Client: How can a nanobody grip a site that mixes greasy side chains with charged and polar ones, spread over helices and strands? The target is an ABM domain-containing protein from Saccharibacter.

Target sequence: MTEAAGVTAIVTFPESRHDEGLSLFQRHLPMLRAYDGCRRFVVSHDIRARGVFTIHEEWVSEAHLDVHLKDKAITAIFAEIDALGGQITNIFTKEVHAS

Starting nanobody: QVQLVESGGGLVQAGGSLRLSCAASGYTDSIATMGWFRQAPGKEREGVAAMNVRFEITLYADSVKGRFTISRDKGKNTVYLQMDSLKPEDTATYYCAAMRSFISLFNYDQWGQGTQVTVSS

Backbone model:
């Protein structure tokens, strides 16, 4: 069993904006990983489709994740993604453990 | 199929306030985000404000930050746009919209019919 709360997200930019999307994540990753309660924050891009990125996050608790999502610095990043035409879909997860 | 119904538009003097409402009904299970757009005559439709209805995370167009506030009723698929310090430039048809994406001021796929807001000098 884990107490962690997880996020799995896909962010899709127009293909022409792949490099801008990549740069956006590269600039913000250090700050994103430094949030209180952040155990894991990994951004990857699809090797067969430009503009498609995945994000996998793990947080100490749902409460830490909620504080993170409501922070103005995070809202600013959402606005940057949106300005590049980025579409975000995500799910919120709990890890399944072997019995 | 989602039905979006706007209300609350009207005529108001510059500096005044209006509150718009948008009620969503029908197949609302897939709605993640509701937003407000506006279109003035001769201009392209532009996003004004958006809210992810589960987390209440918001985005605003720069032209309305500090004057407009998007909010919702808890437990309902109804969002509001409180418009304060209105200017003649805010005159437009205002549309409610909905989508499945987490948060955006662009590319919505479910639309209301619109409500007119006219701000006189």
């Amino acid at each position: 069993m884990t107490e962690a709360a997880g996020v799995t997200a896909i962010v899709t930019f127009p293909e022409s904006r792949h490099d801008e999307g990549l740069s956006l994540f590269q600039r913000h990753l250090p700050m994103l990983r430094a949030y209180d309660g952040c155990r894991r924050f990994v951004v990857s891009h699809d090797i067969r489709a430009r503009g498609v990125f995945t994000i996998h996050e793990e947080w100490v608790s749902e409460a830490h994740l909620d504080v993170h999502l409501k922070d103005k610095a995070i809202t600013a990043i959402f606005a940057e993604i949106d300005a590049l035409g980025g579409q975000i879909t995500n799910i919120f997860t709990k890890e399944v453990h072997a019995s | 199929q989602v039905q979006l119904v706007e209300s609350g538009g009207g005529l108001v003097q510059a500096g005044g306030s209006l509150r718009l409402s948008c009620a969503a009904s029908g197949y609302t299970d897939s709605i993640a985000t509701m937003g407000w757009f506006r279109q003035a005559p001769g201009k392209e439709r532009e996003g004004v404000a958006a809210m992810n209805v589960r987390f209440e995370i918001t985005l605003y167009a720069d032209s309305v930050k500090g004057r407009f506030t998007i909010s919702r009723d808890k437990g309902k698929n109804t969002v509001y746009l409180q418009m304060d310090s209105l200017k003649p430039e805010d005159t437009a048809t205002y549309y409610c919209a909905a989508m499945r994406s987490f948060i955006s001021l662009f590319n919505y796929d479910q639309w209301g019919q619109g409500t007119q807001v006219t701000v006189s000098s």

Consultant: It has to cover the nonpolar surface while giving polar groups partners to replace water. Every structure and outcome here is a model's prediction, untested by experiment. Numbering runs sequentially along each chain, not by an antibody scheme. Swaps are always in the binder, and each variant is built on and compared with the best design so far.

Client: Take Ile57Leu, in CDR2. The isoleucine rests on target Leu69 and Phe78.

Consultant: It is less likely to bind, by the model, and has no reliable pose. Leucine is equally greasy but branches farther from the backbone, so shape may matter.

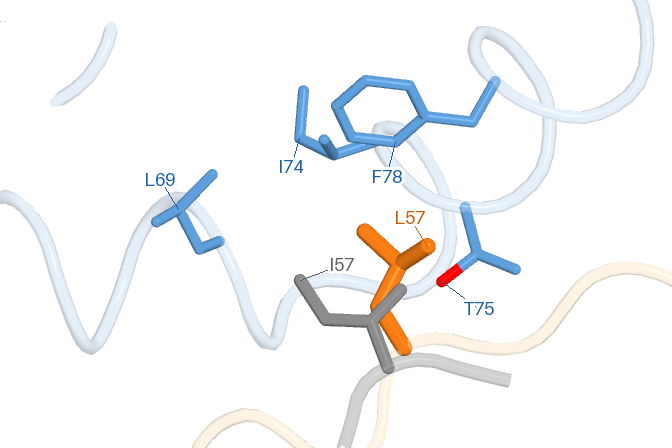
Ile57Leu near target Leu69 and Phe78, with the old side chain gray, the new one orange and target residues blue. These views use one predicted model apiece and draw its polar contacts as dashes; the text goes by what most predictions agree on, which may be fewer bonds.

Client: What about Phe106His, in CDR3, where the ring lies against target Asp82?

Consultant: A predicted gain, and we keep it. Histidine retains the contact and adds a hydrogen bond to Asp82, probably suiting a carboxylate better than a nonpolar ring does.

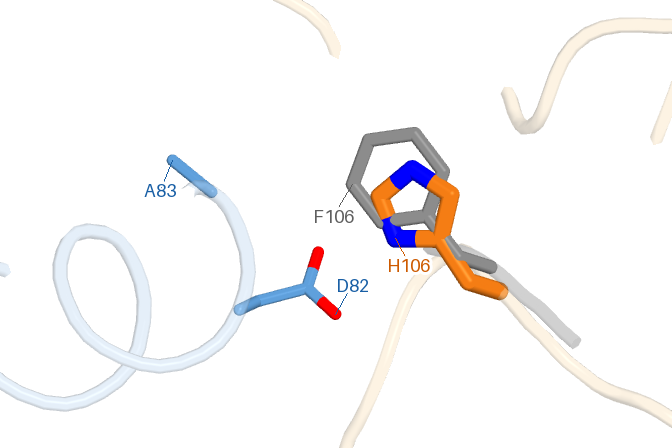
Phe106His beside target Asp82 and Ala83.

Client: And Ser104Arg? That CDR3 serine also hydrogen-bonds to target Asp82.

Consultant: It is far inferior by the score, with no dependable placement. Despite its complementary charge, arginine may be too long to replace a small hydroxyl there.

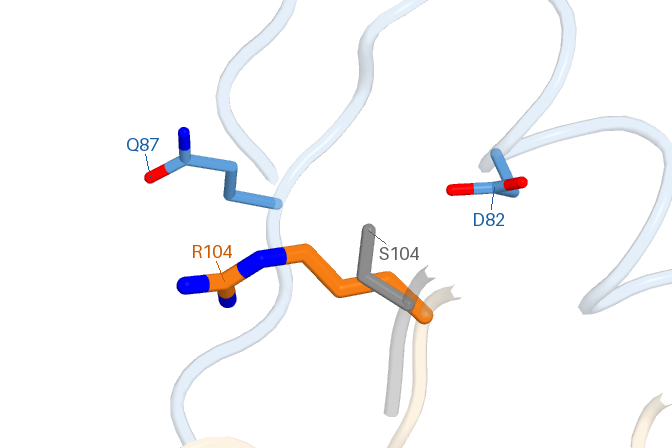
Ser104Arg with target Asp82 and Gln87.

Client: Consider Phe55Trp/Phe102Pro/Asn107Asp. In CDR2, Phe55 touches target Phe92. In CDR3, Phe102 contacts target Phe78, Ile88, Asn90 and Phe92, with a backbone hydrogen bond to Ile88, while Asn107 grazes target Gln87.

Consultant: A large predicted loss, without a trustworthy pose. Proline lacks both the aromatic ring and a backbone NH, making it a suspect, though no swap is isolated.

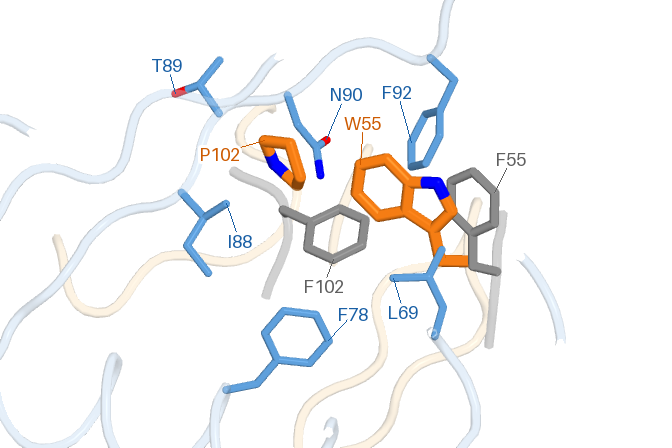
Phe102Pro and Phe55Trp overlaid on the earlier pose, near target Phe78, Ile88 and Phe92.

Client: How does Phe55Tyr/Phe102Asp/Asn107Asp fare, replacing those same residues?

Consultant: The model finds it much less likely to bind and cannot place it confidently. Aspartate at 102 would put charge against a largely greasy patch, although the other swaps may contribute.

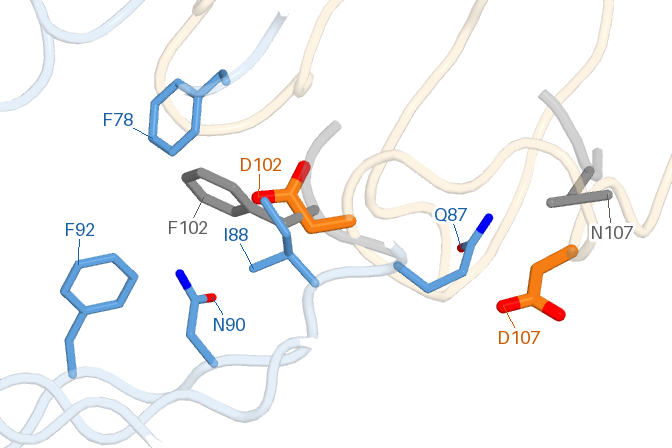
Phe102Asp and Asn107Asp overlaid on the earlier pose, near target Phe78, Gln87 and Ile88.

Client: Try Ile57Leu/Leu59Tyr/Leu105Ser. Ile57 now touches just target Phe78; CDR2's Leu59 covers target Phe78, Ala79 and Asp82; and Leu105, in CDR3, hydrogen-bonds to Asp82 through its backbone.

Consultant: By the score it is far inferior, and its position is uncertain. Ile57Leu already hurts alone, so this says little about its companions.

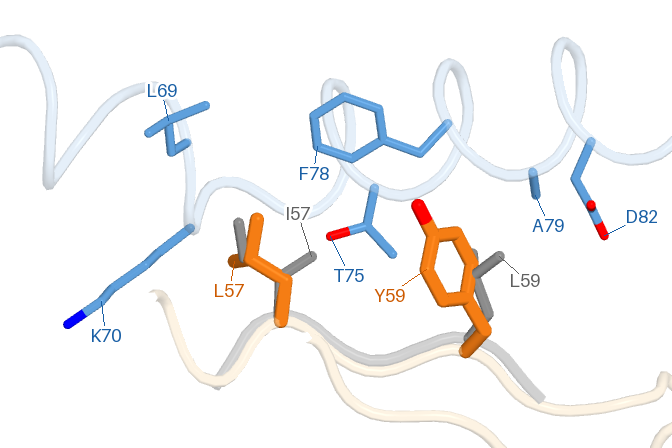
Leu59Tyr and Ile57Leu overlaid on the earlier pose, near target Phe78, Ala79 and Asp82.

Client: What of Ser101Thr/Phe102Tyr/Ser104Arg? The CDR3 serines hydrogen-bond to target Gln87 and Asp82 respectively, and Phe102 lies between target Phe78 and the strand.

Consultant: The predicted loss is large, and no convincing pose emerges. Ser104Arg could account for that by itself.

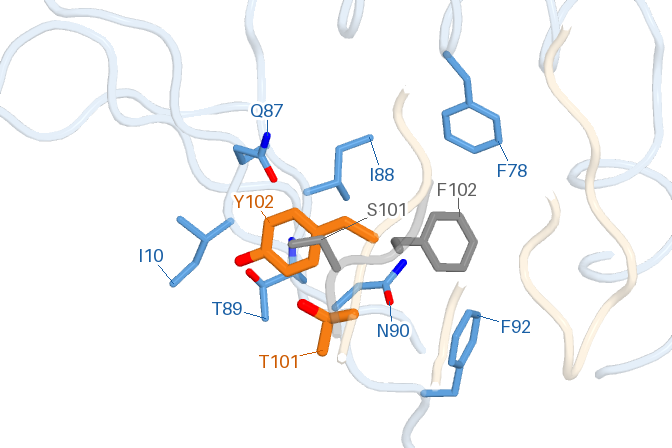
Phe102Tyr and Ser101Thr overlaid on the earlier pose, near target Phe78, Gln87 and Ile88.

Client: And Phe55Ile/Leu59Ile/Phe102Asp? Phe55 meets target Phe92, Leu59 the helix around target Ala79, and Phe102 both helix and strand.

Consultant: Much less likely to bind, by the model, with the pose unresolved. Losing the ring at 102 is again a plausible cause, but both isoleucines confound it.

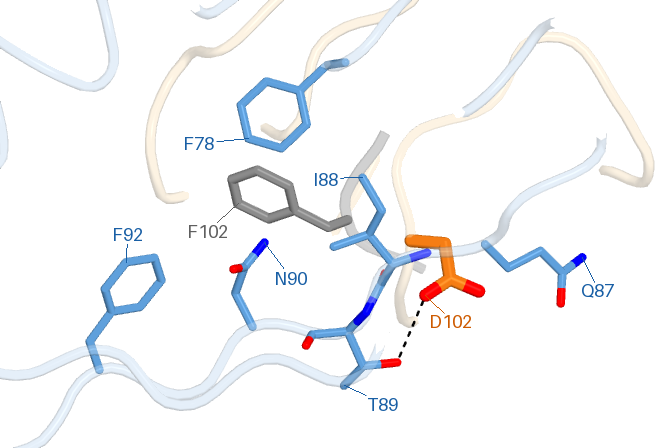
Phe102Asp among target Phe78, Ile88, Asn90 and Phe92.

Client: Suppose we take Ser101Leu alone, replacing the hydrogen-bond partner of target Gln87.

Consultant: It is about level by the score and is not adopted. Leucine leans on Gln87 instead, so packing apparently makes up for the hydrogen bond.

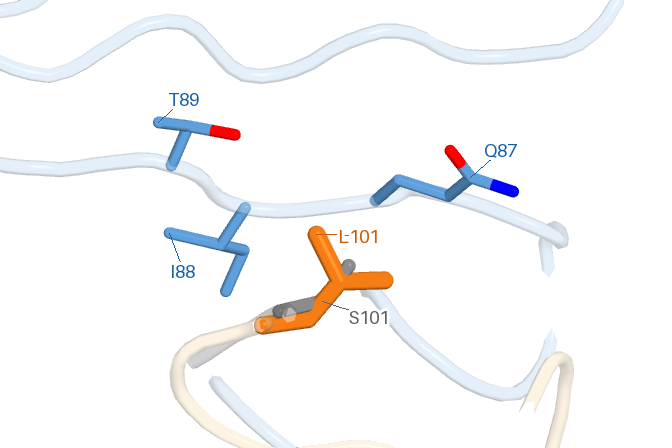
Ser101Leu beside target Gln87, Ile88 and Thr89.

Client: How about Leu59Met, where leucine sits on target Phe78, Ala79 and Asp82?

Consultant: This is superior by the score and becomes the best design so far. Methionine keeps those partners, while binder Phe55 and Phe102 both gain contact with target Leu69. Its flexible, unbranched chain may let the surfaces settle together.

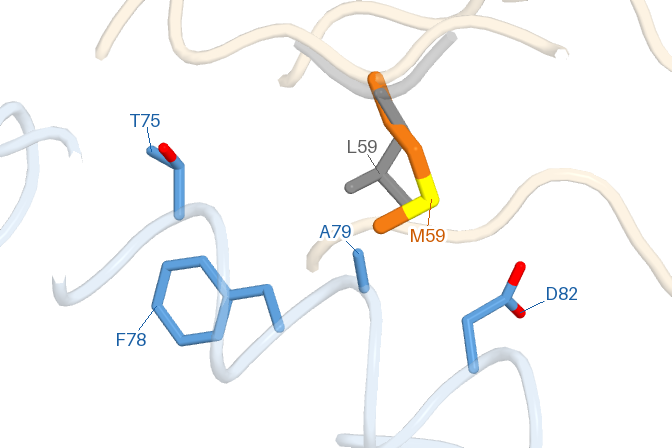
Leu59Met against target Phe78, Ala79 and Asp82.

Client: Consider Ile57Arg/Ser101Tyr/His106Arg. Ile57 contacts target Leu69 and Phe78; Ser101 and His106 hydrogen-bond to target Gln87 and Asp82 respectively.

Consultant: A large predicted loss, leaving no credible pose. Charge at the greasy 57 site could be costly, as could the added bulk; the effects cannot be separated.

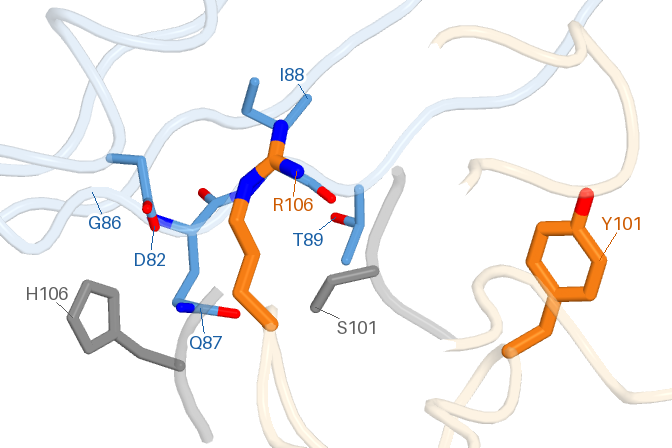
His106Arg and Ser101Tyr overlaid on the earlier pose, near target Asp82 and Gln87.

Client: What happens with Phe55Trp/Ile57Val? Both old residues touch target Leu69; Phe55 also meets target Phe92, and Ile57 target Phe78.

Consultant: The pair is more likely to bind, by the model, and is carried forward. Tryptophan keeps its predecessor's partners and reaches target Glu62, Leu65 and Asp66. Valine preserves isoleucine's contacts and its branching near the backbone. Broader coverage may help, but neither swap earns sole credit.

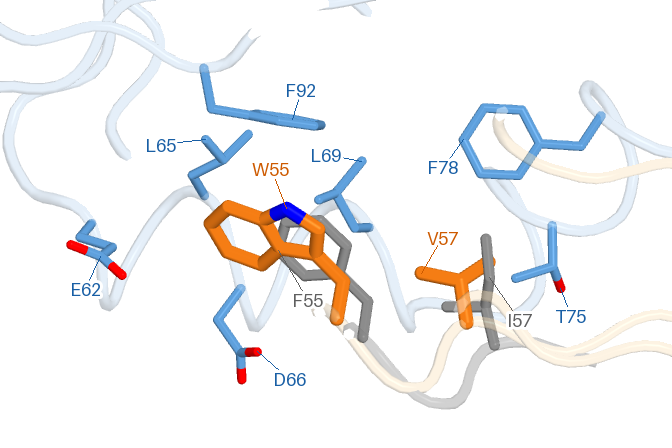
Phe55Trp and Ile57Val with target Glu62, Leu65, Asp66, Leu69, Phe78 and Phe92.

Client: Then Trp55Gln/Arg100Asn/Ser101Leu? Trp55 spans that broad patch, CDR3's Arg100 has no steady target contact, and Ser101 hydrogen-bonds to target Gln87.

Consultant: It comes out far inferior by the score. Gln55 keeps only target Phe92, Asn100 finds no lasting partner, and Leu101 rests on Gln87. Binder Phe102 also loses target Leu69 and Phe92, suggesting a loosened nonpolar cluster.

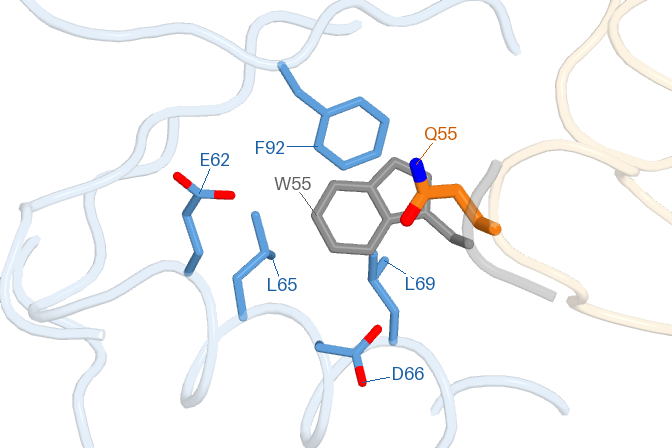
Trp55Gln near target Leu65, Leu69 and Phe92.

Client: And Trp55Gln/Ser101Leu, replacing the same tryptophan and serine but leaving Arg100?

Consultant: Also a large predicted loss. The same contacts disappear and the pose shifts, so the drop does not need Arg100Asn. Since Ser101Leu is neutral in an earlier design, losing tryptophan's coverage seems the likelier cause here.

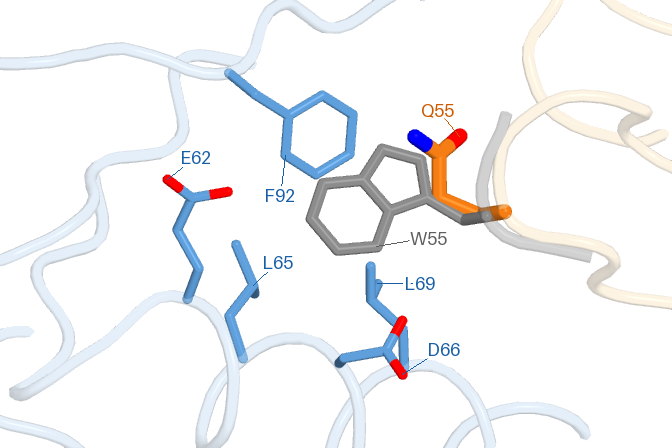
Trp55Gln with target Glu62, Asp66, Leu69 and Phe92.

Client: What about Ser101Leu/Phe102Tyr? Ser101 bonds to target Gln87; Phe102 touches target Leu69, Phe78, Ile88, Asn90 and Phe92.

Consultant: The model rates it far less likely to bind and settles on no firm pose. Tyrosine's hydroxyl may fit poorly in that enclosed spot, though it is never tried alone.

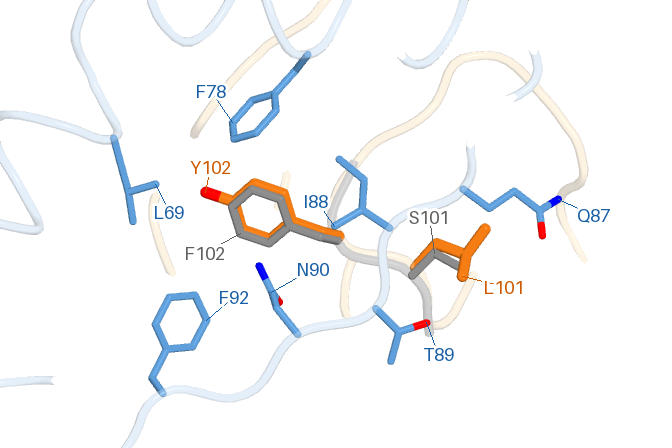
Phe102Tyr and Ser101Leu near target Leu69, Phe78, Gln87 and Ile88.

Client: And Trp55Gln/Met99Thr/Ser101Leu? Trp55 covers its patch, Ser101 bonds to target Gln87, and CDR3's Met99 has no steady target contact.

Consultant: A predicted gain, and it is kept. Gln55 touches target Leu69 and Phe92, Leu101 lies on Gln87, and binder Phe102 loses Phe92 but retains Leu69. Only Met99Thr separates this from Trp55Gln/Ser101Leu, so it makes the difference in this combination. Thr99 has no steady target contact either, so the contacts do not explain why; it may influence the loop's shape.

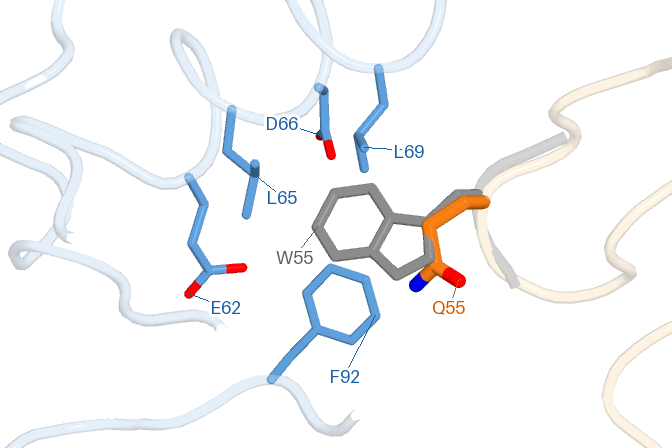
Trp55Gln beside target Leu65, Leu69 and Phe92.

Client: Which design is best overall?

Consultant: That last one, carrying Phe55Gln/Ile57Val/Leu59Met/Met99Thr/Ser101Leu/Phe106His. It is far superior to the start by the score, with a confidently predicted interface.

Final nanobody: QVQLVESGGGLVQAGGSLRLSCAASGYTDSIATMGWFRQAPGKEREGVAAMNVRQEVTMYADSVKGRFTISRDKGKNTVYLQMDSLKPEDTATYYCAATRLFISLHNYDQWGQGTQVTVSS

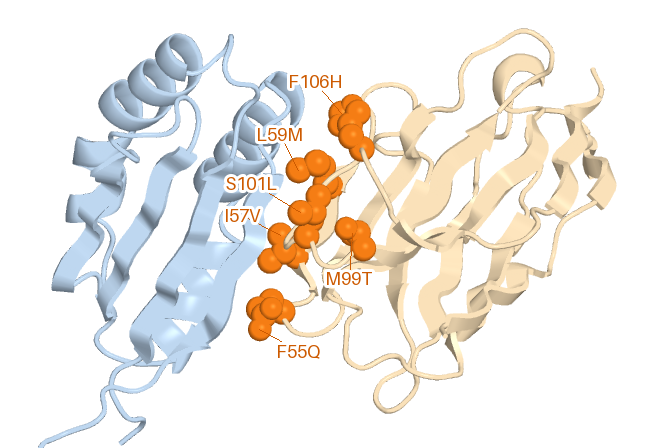
The final complex, with the target pale blue, the binder pale orange and side chains that differ from the start as orange spheres.

Client: So what does this target want from a binder?

Consultant: The predictions favor nonpolar cover for target Leu69 and Phe78: valine or isoleucine at binder 57, flexible methionine at 59, and Ile103 on Phe78. They favor keeping binder Phe102, which bridges helix and strand and shares a backbone hydrogen bond with target Ile88. Every variant replacing it fares much worse, though each includes other swaps.

Around target Asp82, they favor compact hydrogen-bond donors: binder Ser104, His106 and the backbone of Leu105. Binder 101 accepts serine or leucine against target Gln87. Position 55 depends on context, doing well as tryptophan alongside Val57, or as glutamine when Thr99 is present. The predictions argue against leucine at 57, arginine at 104 and, less certainly, charged or polar side chains in the greasy center.